Q: The target is the regulatory protein RecX: MTLSMVELEVRLPDRKRASSSFSLNKPMAEVSCIMDGGRVREIVVPVRVGRVLMTDPLPLPLPEEEAFDAIHALEGRICFSVMTEMLSRRDYATGELRDKLKRYGYRDQEIDACLAKAADLRFIDDNRFAGYFIEERKRRGWGKRKIERELSLRGVSIEDIPGYPDEYFTDEDDLERACALLTRKSLPDDRAFEKLVRHLMGKGFSYGVAAQAARRRIDDSR

The starting minibinder is: VEEVIKLFINQMKILIRRTIIDVILLWKKYKRLHKKGKMTKEEFLKELDEILQQYGKFVSDPQKEFVVDLKAAIEDEMKENGLD

Structure prediction before any mutation:
Amino acid sequence: MTLSMVELEVRLPDRKRASSSFSLNKPMAEVSCIMDGGRVREIVVPVRVGRVLMTDPLPLPLPEEEAFDAIHALEGRICFSVMTEMLSRRDYATGELRDKLKRYGYRDQEIDACLAKAADLRFIDDNRFAGYFIEERKRRGWGKRKIERELSLRGVSIEDIPGYPDEYFTDEDDLERACALLTRKSLPDDRAFEKLVRHLMGKGFSYGVAAQAARRRIDDSR
Amino acid sequence: VEEVIKLFINQMKILIRRTIIDVILLWKKYKRLHKKGKMTKEEFLKELDEILQQYGKFVSDPQKEFVVDLKAAIEDEMKENGLD
């Protein structure tokens, strides 16, 4: 026995209540799906999907399966549009983008399809993301250890990056970068070596590199 | 209509920026490896050509889809507004 969806009602979330919440996830739109037998199914969709269902309604009545397929197809199209808006502003690691789309309330199935399409189109690429991230953070004065930690937090596996670490880090380059950071820093009045080493290690440089840079800075002050 | 145009613009921005990043990363790779004798100018130019040709290939499908989608969106709005 095949039922048809005959009516669809959308309820958008209250923005005032959502703005006072500690929740990381975005509030969802509620959708009441009314079948010709009188049965009601309640689902939730991202707010943007809910708004489109209100302004551009489905051509009801539809068989139940076709109606839900249409809702999920719409969700997939809107998910892709949202993803391109985000990517037009900056690059993302795949895991970072997945987490953001999940927080917006998109279903895992639609997110996975969007990410696969994005990868096929070269819109995302974790190796490209990592390469640019490393170079950009080196310019900010970050040492290797801090860069590796921050890549890991974004879901990037450094063992998968071609040419890592040697194409991105050498002891010579790391030392030069650490020395440059210390050139602009005032020497501490006491325990200068220990304080400079701690400072550089806080930036993510190894002890060996930090110690050499601190020694050089102190020697140059003479 | 506006949504179709906005989607296309966003896709073009993404592809252009990603191509620029690919070239920047290749250039940095070449400078390091050339000093070590591990990458020749010919190898660099070959990889550069591949990046630029891939850009052309990845742009073509979104362009074809945009033309079809824009025409359909315009025809739908014309019908809705009695402009047909």

A: All structures and binding effects here are model predictions, and experiments might show otherwise.

Q: What does D22W, in the binder's first helix, do?

A: It is predicted to impair binding severely. Asp22 forms a salt bridge with the target's Arg122, whereas the tryptophan design cannot be placed reliably on RecX. Lost charge or added bulk could be responsible. The starting design remains the parent sequence, on which the next edit is made.

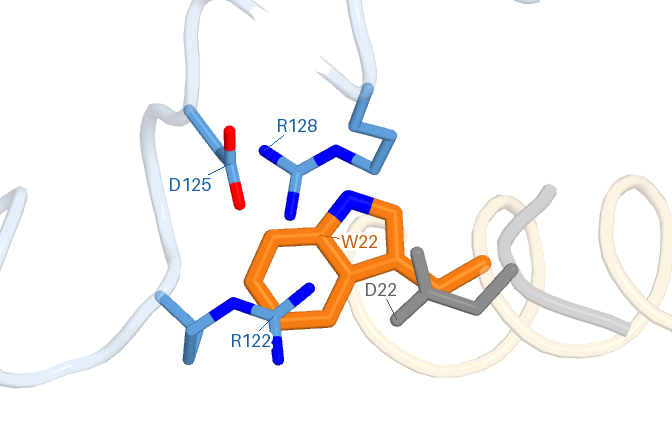
D22W is overlaid on the parent's pose, with the old side chain gray, the new one orange, and target Arg122, Asp125 and Arg128 blue. Dashes in these pictures mark polar contacts in a single prediction; only those that persist from model to model count as bonds in the text.

Q: And L7F, near the start of that helix?

A: Predicted binding is about the same, so Leu7 stays. Leucine rests against the target's Phe80 and Thr84. The larger phenylalanine also reaches Ser81, apparently to little benefit.

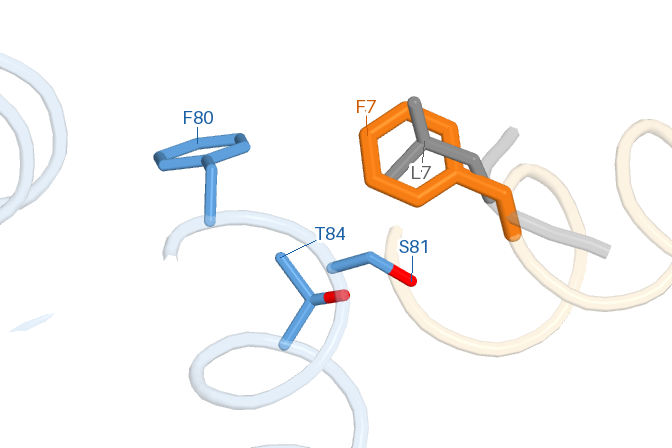
L7F is shown with target Phe80, Ser81 and Thr84.

Q: What happens with I14R?

A: This design is predicted to bind far more weakly and is dropped. Ile14, in the first helix, nestles among the target's Thr84, Leu87, Ser88 and Phe123. With arginine, no dependable binding arrangement emerges, probably because a long, charged side chain fits poorly into this largely nonpolar patch.

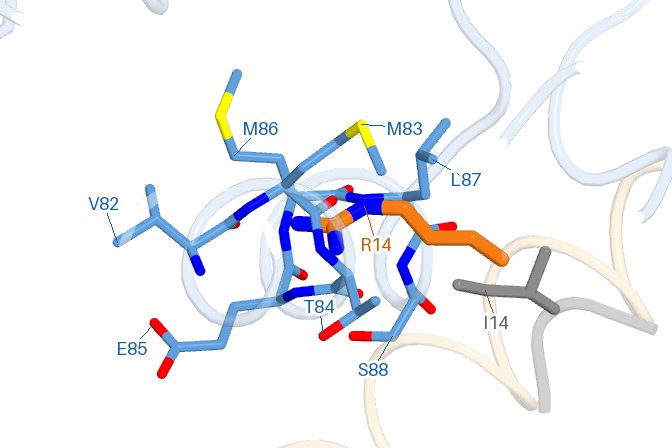
I14R is overlaid on the parent's pose beside target Thr84, Leu87 and Ser88.

Q: How about R18N, a helical turn further along?

A: It is predicted to improve binding. Arg18 hydrogen-bonds to the target backbone at Leu87, Arg90 and Phe123 and pairs with Asp91, but lies near the positive Arg128. Asn18 instead hydrogen-bonds to Arg128 and to the backbone of Arg122 and Phe123.

Nearby, the binder's Arg17 trades a backbone bond at target Ser88 for one at Arg90 and now touches Asp91, while the binder's Asp22 loses its salt bridge. Replacing charge repulsion with a hydrogen bond plausibly outweighs the losses. R18N enters the parent sequence.

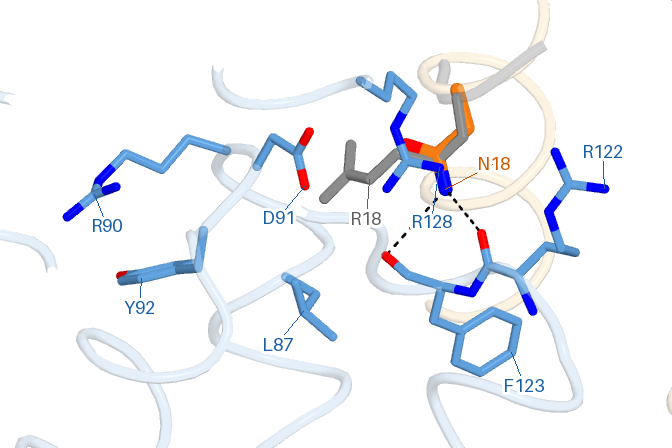
R18N is shown with target Asp91, Arg122, Phe123 and Arg128.

Q: What does I21L do?

A: It is predicted to impair binding, so Ile21 stays. This first-helix isoleucine touches the target's Arg128 and Tyr132, but leucine keeps only Tyr132. Moving the side chain's branch point seems to spoil the fit, despite a new salt bridge between binder Lys29 and target Glu167.

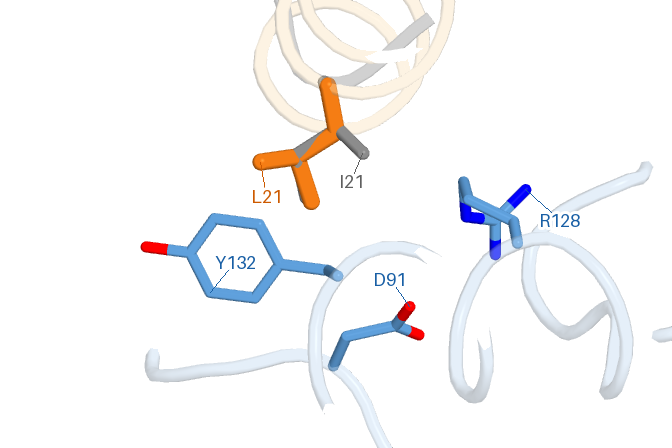
I21L appears beside target Asp91, Arg128 and Tyr132.

Q: And D61I, in the second helix?

A: The design is predicted to bind more tightly. Asp61 has no lasting contact with RecX, whereas isoleucine lies against the target's Leu121, giving it a suitably nonpolar partner. A salt bridge also appears between binder Lys6 and target Glu85, and may contribute. D61I joins R18N in the parent sequence.

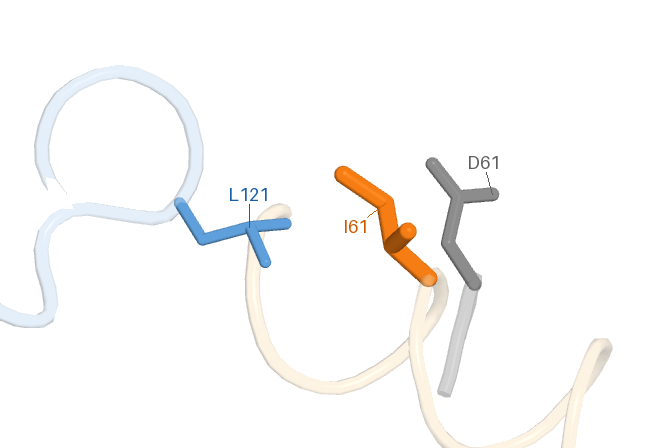
D61I is shown with target Leu121.

Q: How does I14N fare?

A: It is predicted to impair binding greatly and is not kept. Asparagine retains the contact with target Phe123 but gives up Thr84, Leu87 and Ser88, and the binder's Asn18 loses its backbone bond to Phe123. As with arginine, a polar group appears to be a poor substitute for hydrophobic packing here.

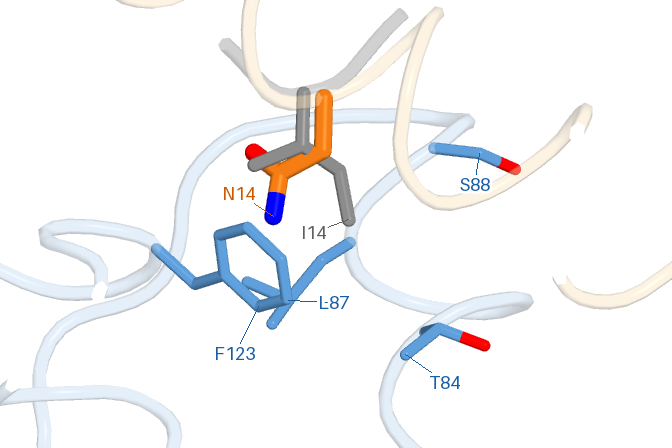
I14N appears among target Thr84, Leu87, Ser88 and Phe123.

Q: What about K29R, late in the first helix?

A: Predicted binding is essentially unchanged, and Lys29 stays. Both side chains are positive and only graze the target's Glu167, so the swap alters little at the interface.

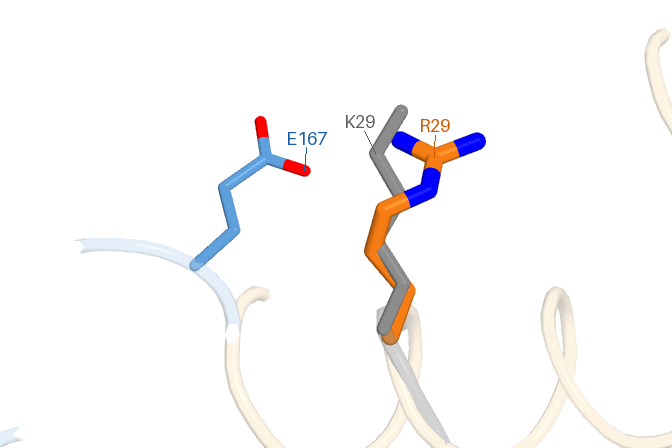
K29R is shown with target Glu167.

Q: What comes of I14V?

A: The design is predicted to bind about as tightly as the parent sequence, which keeps Ile14. Valine no longer reaches the target's Thr84 but still meets Leu87, Ser88 and Phe123. Being nonpolar and branched next to the backbone, like isoleucine, it seems to preserve the packing that matters.

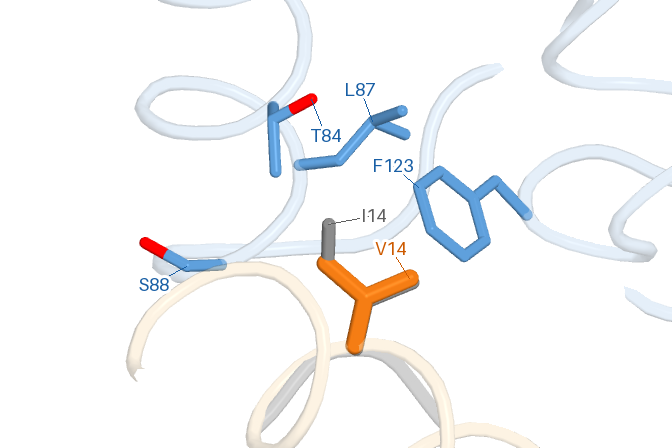
I14V is drawn with target Thr84, Leu87, Ser88 and Phe123.

Q: And P62V, in the second helix?

A: This edit is predicted to improve binding. Pro62 makes no persistent target contact, and valine only brushes Leu121 and Phe123. Elsewhere, the binder's Asp22 and Leu25 settle against target Arg128, while Asn18 loses its backbone bond to target Phe123.

So light a touch hardly explains the gain. Proline lacks the backbone amide hydrogen used in helical bonding, so replacing it may let the helix sit better. P62V is carried forward with R18N and D61I.

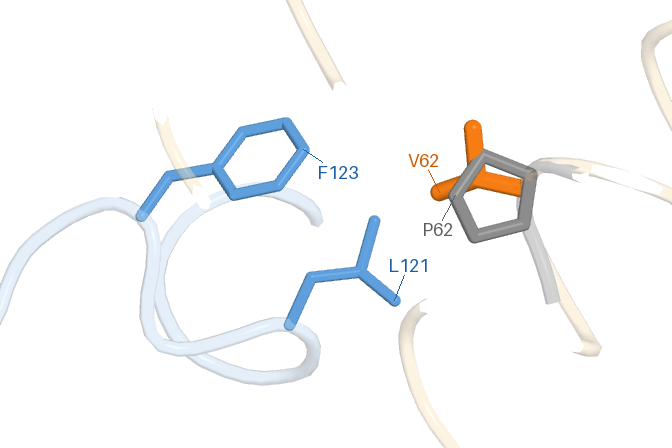
P62V appears beside target Leu121 and Phe123.

Q: What does I14M do?

A: The design is predicted to bind more weakly and is set aside. Methionine touches the same target residues as isoleucine, so its own contacts do not explain this. Its longer, flexible chain may shift the binder: Lys13 leaves target Ser88, Asp22 leaves Arg128, and Glu65 loses a salt bridge to Lys117, although Arg32 gains one to Glu135.

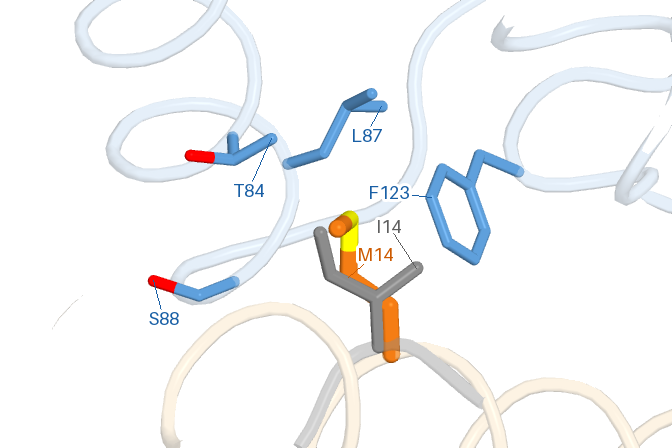
I14M is shown among target Thr84, Leu87, Ser88 and Phe123.

Q: How about N18W?

A: It is predicted to impair binding sharply, so Asn18 stays. Tryptophan keeps the backbone bond to target Arg122 and leans on Phe123 and Arg128, but lacks asparagine's hydrogen bond to Arg128. The binder's Leu25 and Ile61 also lose contact with Arg128 and Leu121, respectively, suggesting that the bulky ring disturbs the seating of both helices.

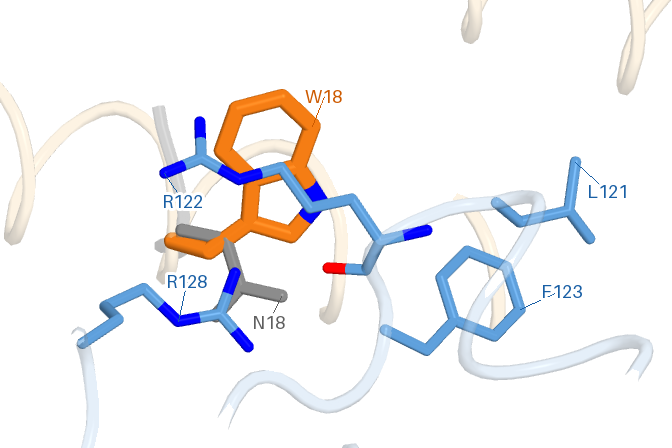
N18W is drawn with target Leu121, Arg122, Phe123 and Arg128.

Q: What happens with K28Y, in the first helix?

A: Predicted binding holds roughly level, and the edit is not adopted. Lys28 touches the target's Glu135 but sits near the similarly charged Arg139. Tyrosine keeps the Glu135 contact and hydrogen-bonds to Arg139. That looks favorable, but may be offset by binder Asp22 parting from target Arg128.

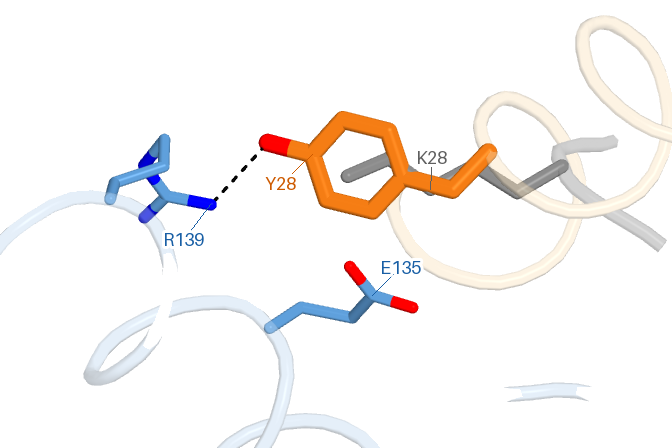
K28Y appears beside target Glu135 and Arg139.

Q: And Q11Y, earlier in that helix?

A: This design is predicted to bind more weakly, so Gln11 stays. Glutamine touches the target's Phe123, and tyrosine extends to Phe80 and Thr84 as well. However, the binder's Leu7 loses Phe80, and its Asp22 and Leu25 lose Arg128. The ring seems to win contacts at the expense of existing ones.

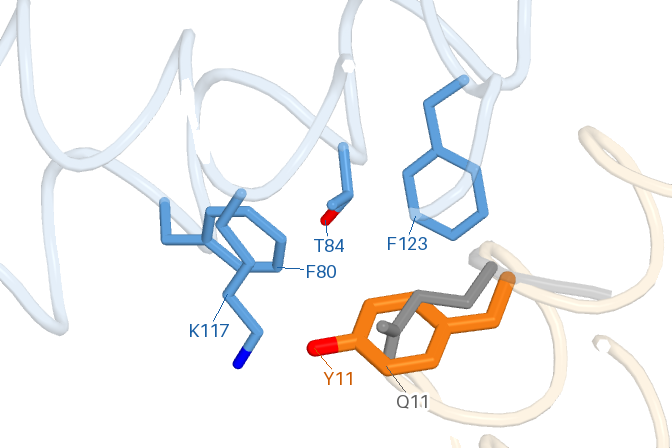
Q11Y is shown with target Phe80, Thr84, Lys117 and Phe123.

Q: What does I21V do?

A: It makes little difference to predicted binding, and the parent sequence keeps Ile21. Valine preserves the contacts with target Arg128 and Tyr132. Since leucine does not, branching next to the backbone may matter more here than size.

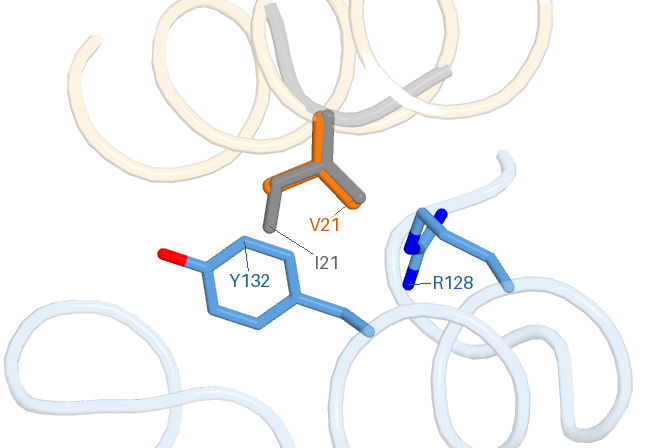
I21V is drawn with target Arg128 and Tyr132.

Q: How does L25P fare?

A: It is predicted to impair binding and is dropped. Leu25 lies against the target's Arg128 and Gly131, while proline holds no stable contact. The binder's Asp22 also loses Arg128, and its Arg32 loses a backbone bond to Glu167. Proline probably distorts the first helix as well as removing nonpolar surface.

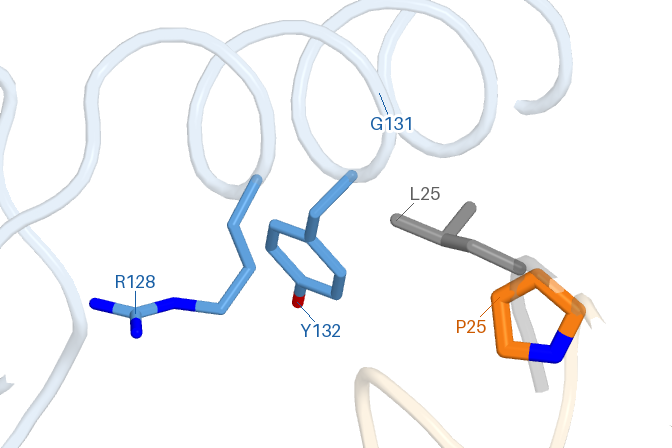
L25P appears beside target Arg128, Gly131 and Tyr132.

Q: Which design is best overall?

A: The one combining R18N, D61I and P62V, which is predicted to bind far more tightly than the start, with a confidently modelled interface. Its sequence is: VEEVIKLFINQMKILIRNTIIDVILLWKKYKRLHKKGKMTKEEFLKELDEILQQYGKFVSIVQKEFVVDLKAAIEDEMKENGLD

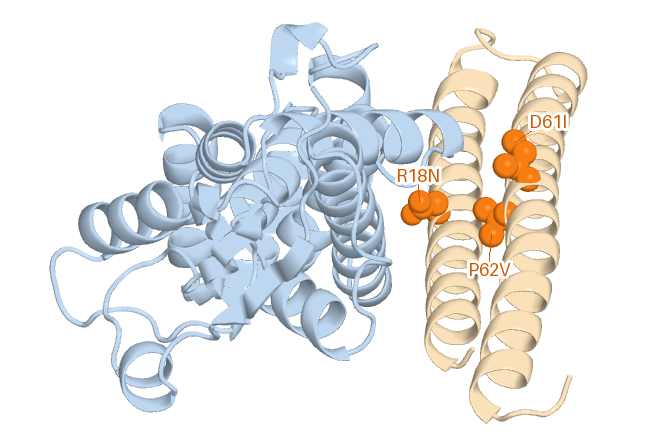
The whole final complex has the target in pale blue and the binder in pale orange, with the R18N, D61I and P62V side chains as orange spheres.

Q: What does this target want from a binder?

A: Along the binder's first helix, the predictions favor isoleucine or valine at position 14, against target Leu87, Ser88 and Phe123, and again at 21, against Arg128 and Tyr132. They favor a small, neutral hydrogen-bonding residue, asparagine, at 18 beside target Arg128, supported by the binder's Arg17 and Leu25. In the second helix, they prefer nonpolar side chains at 61 and 62, near target Leu121.

They disfavor polar, charged or long side chains at 14, leucine at 21, arginine at 18, proline at 25 or 62, and large aromatics at 11, 18 or 22. Positions 7, 28 and 29 tolerate the substitutions tried, without a predicted gain.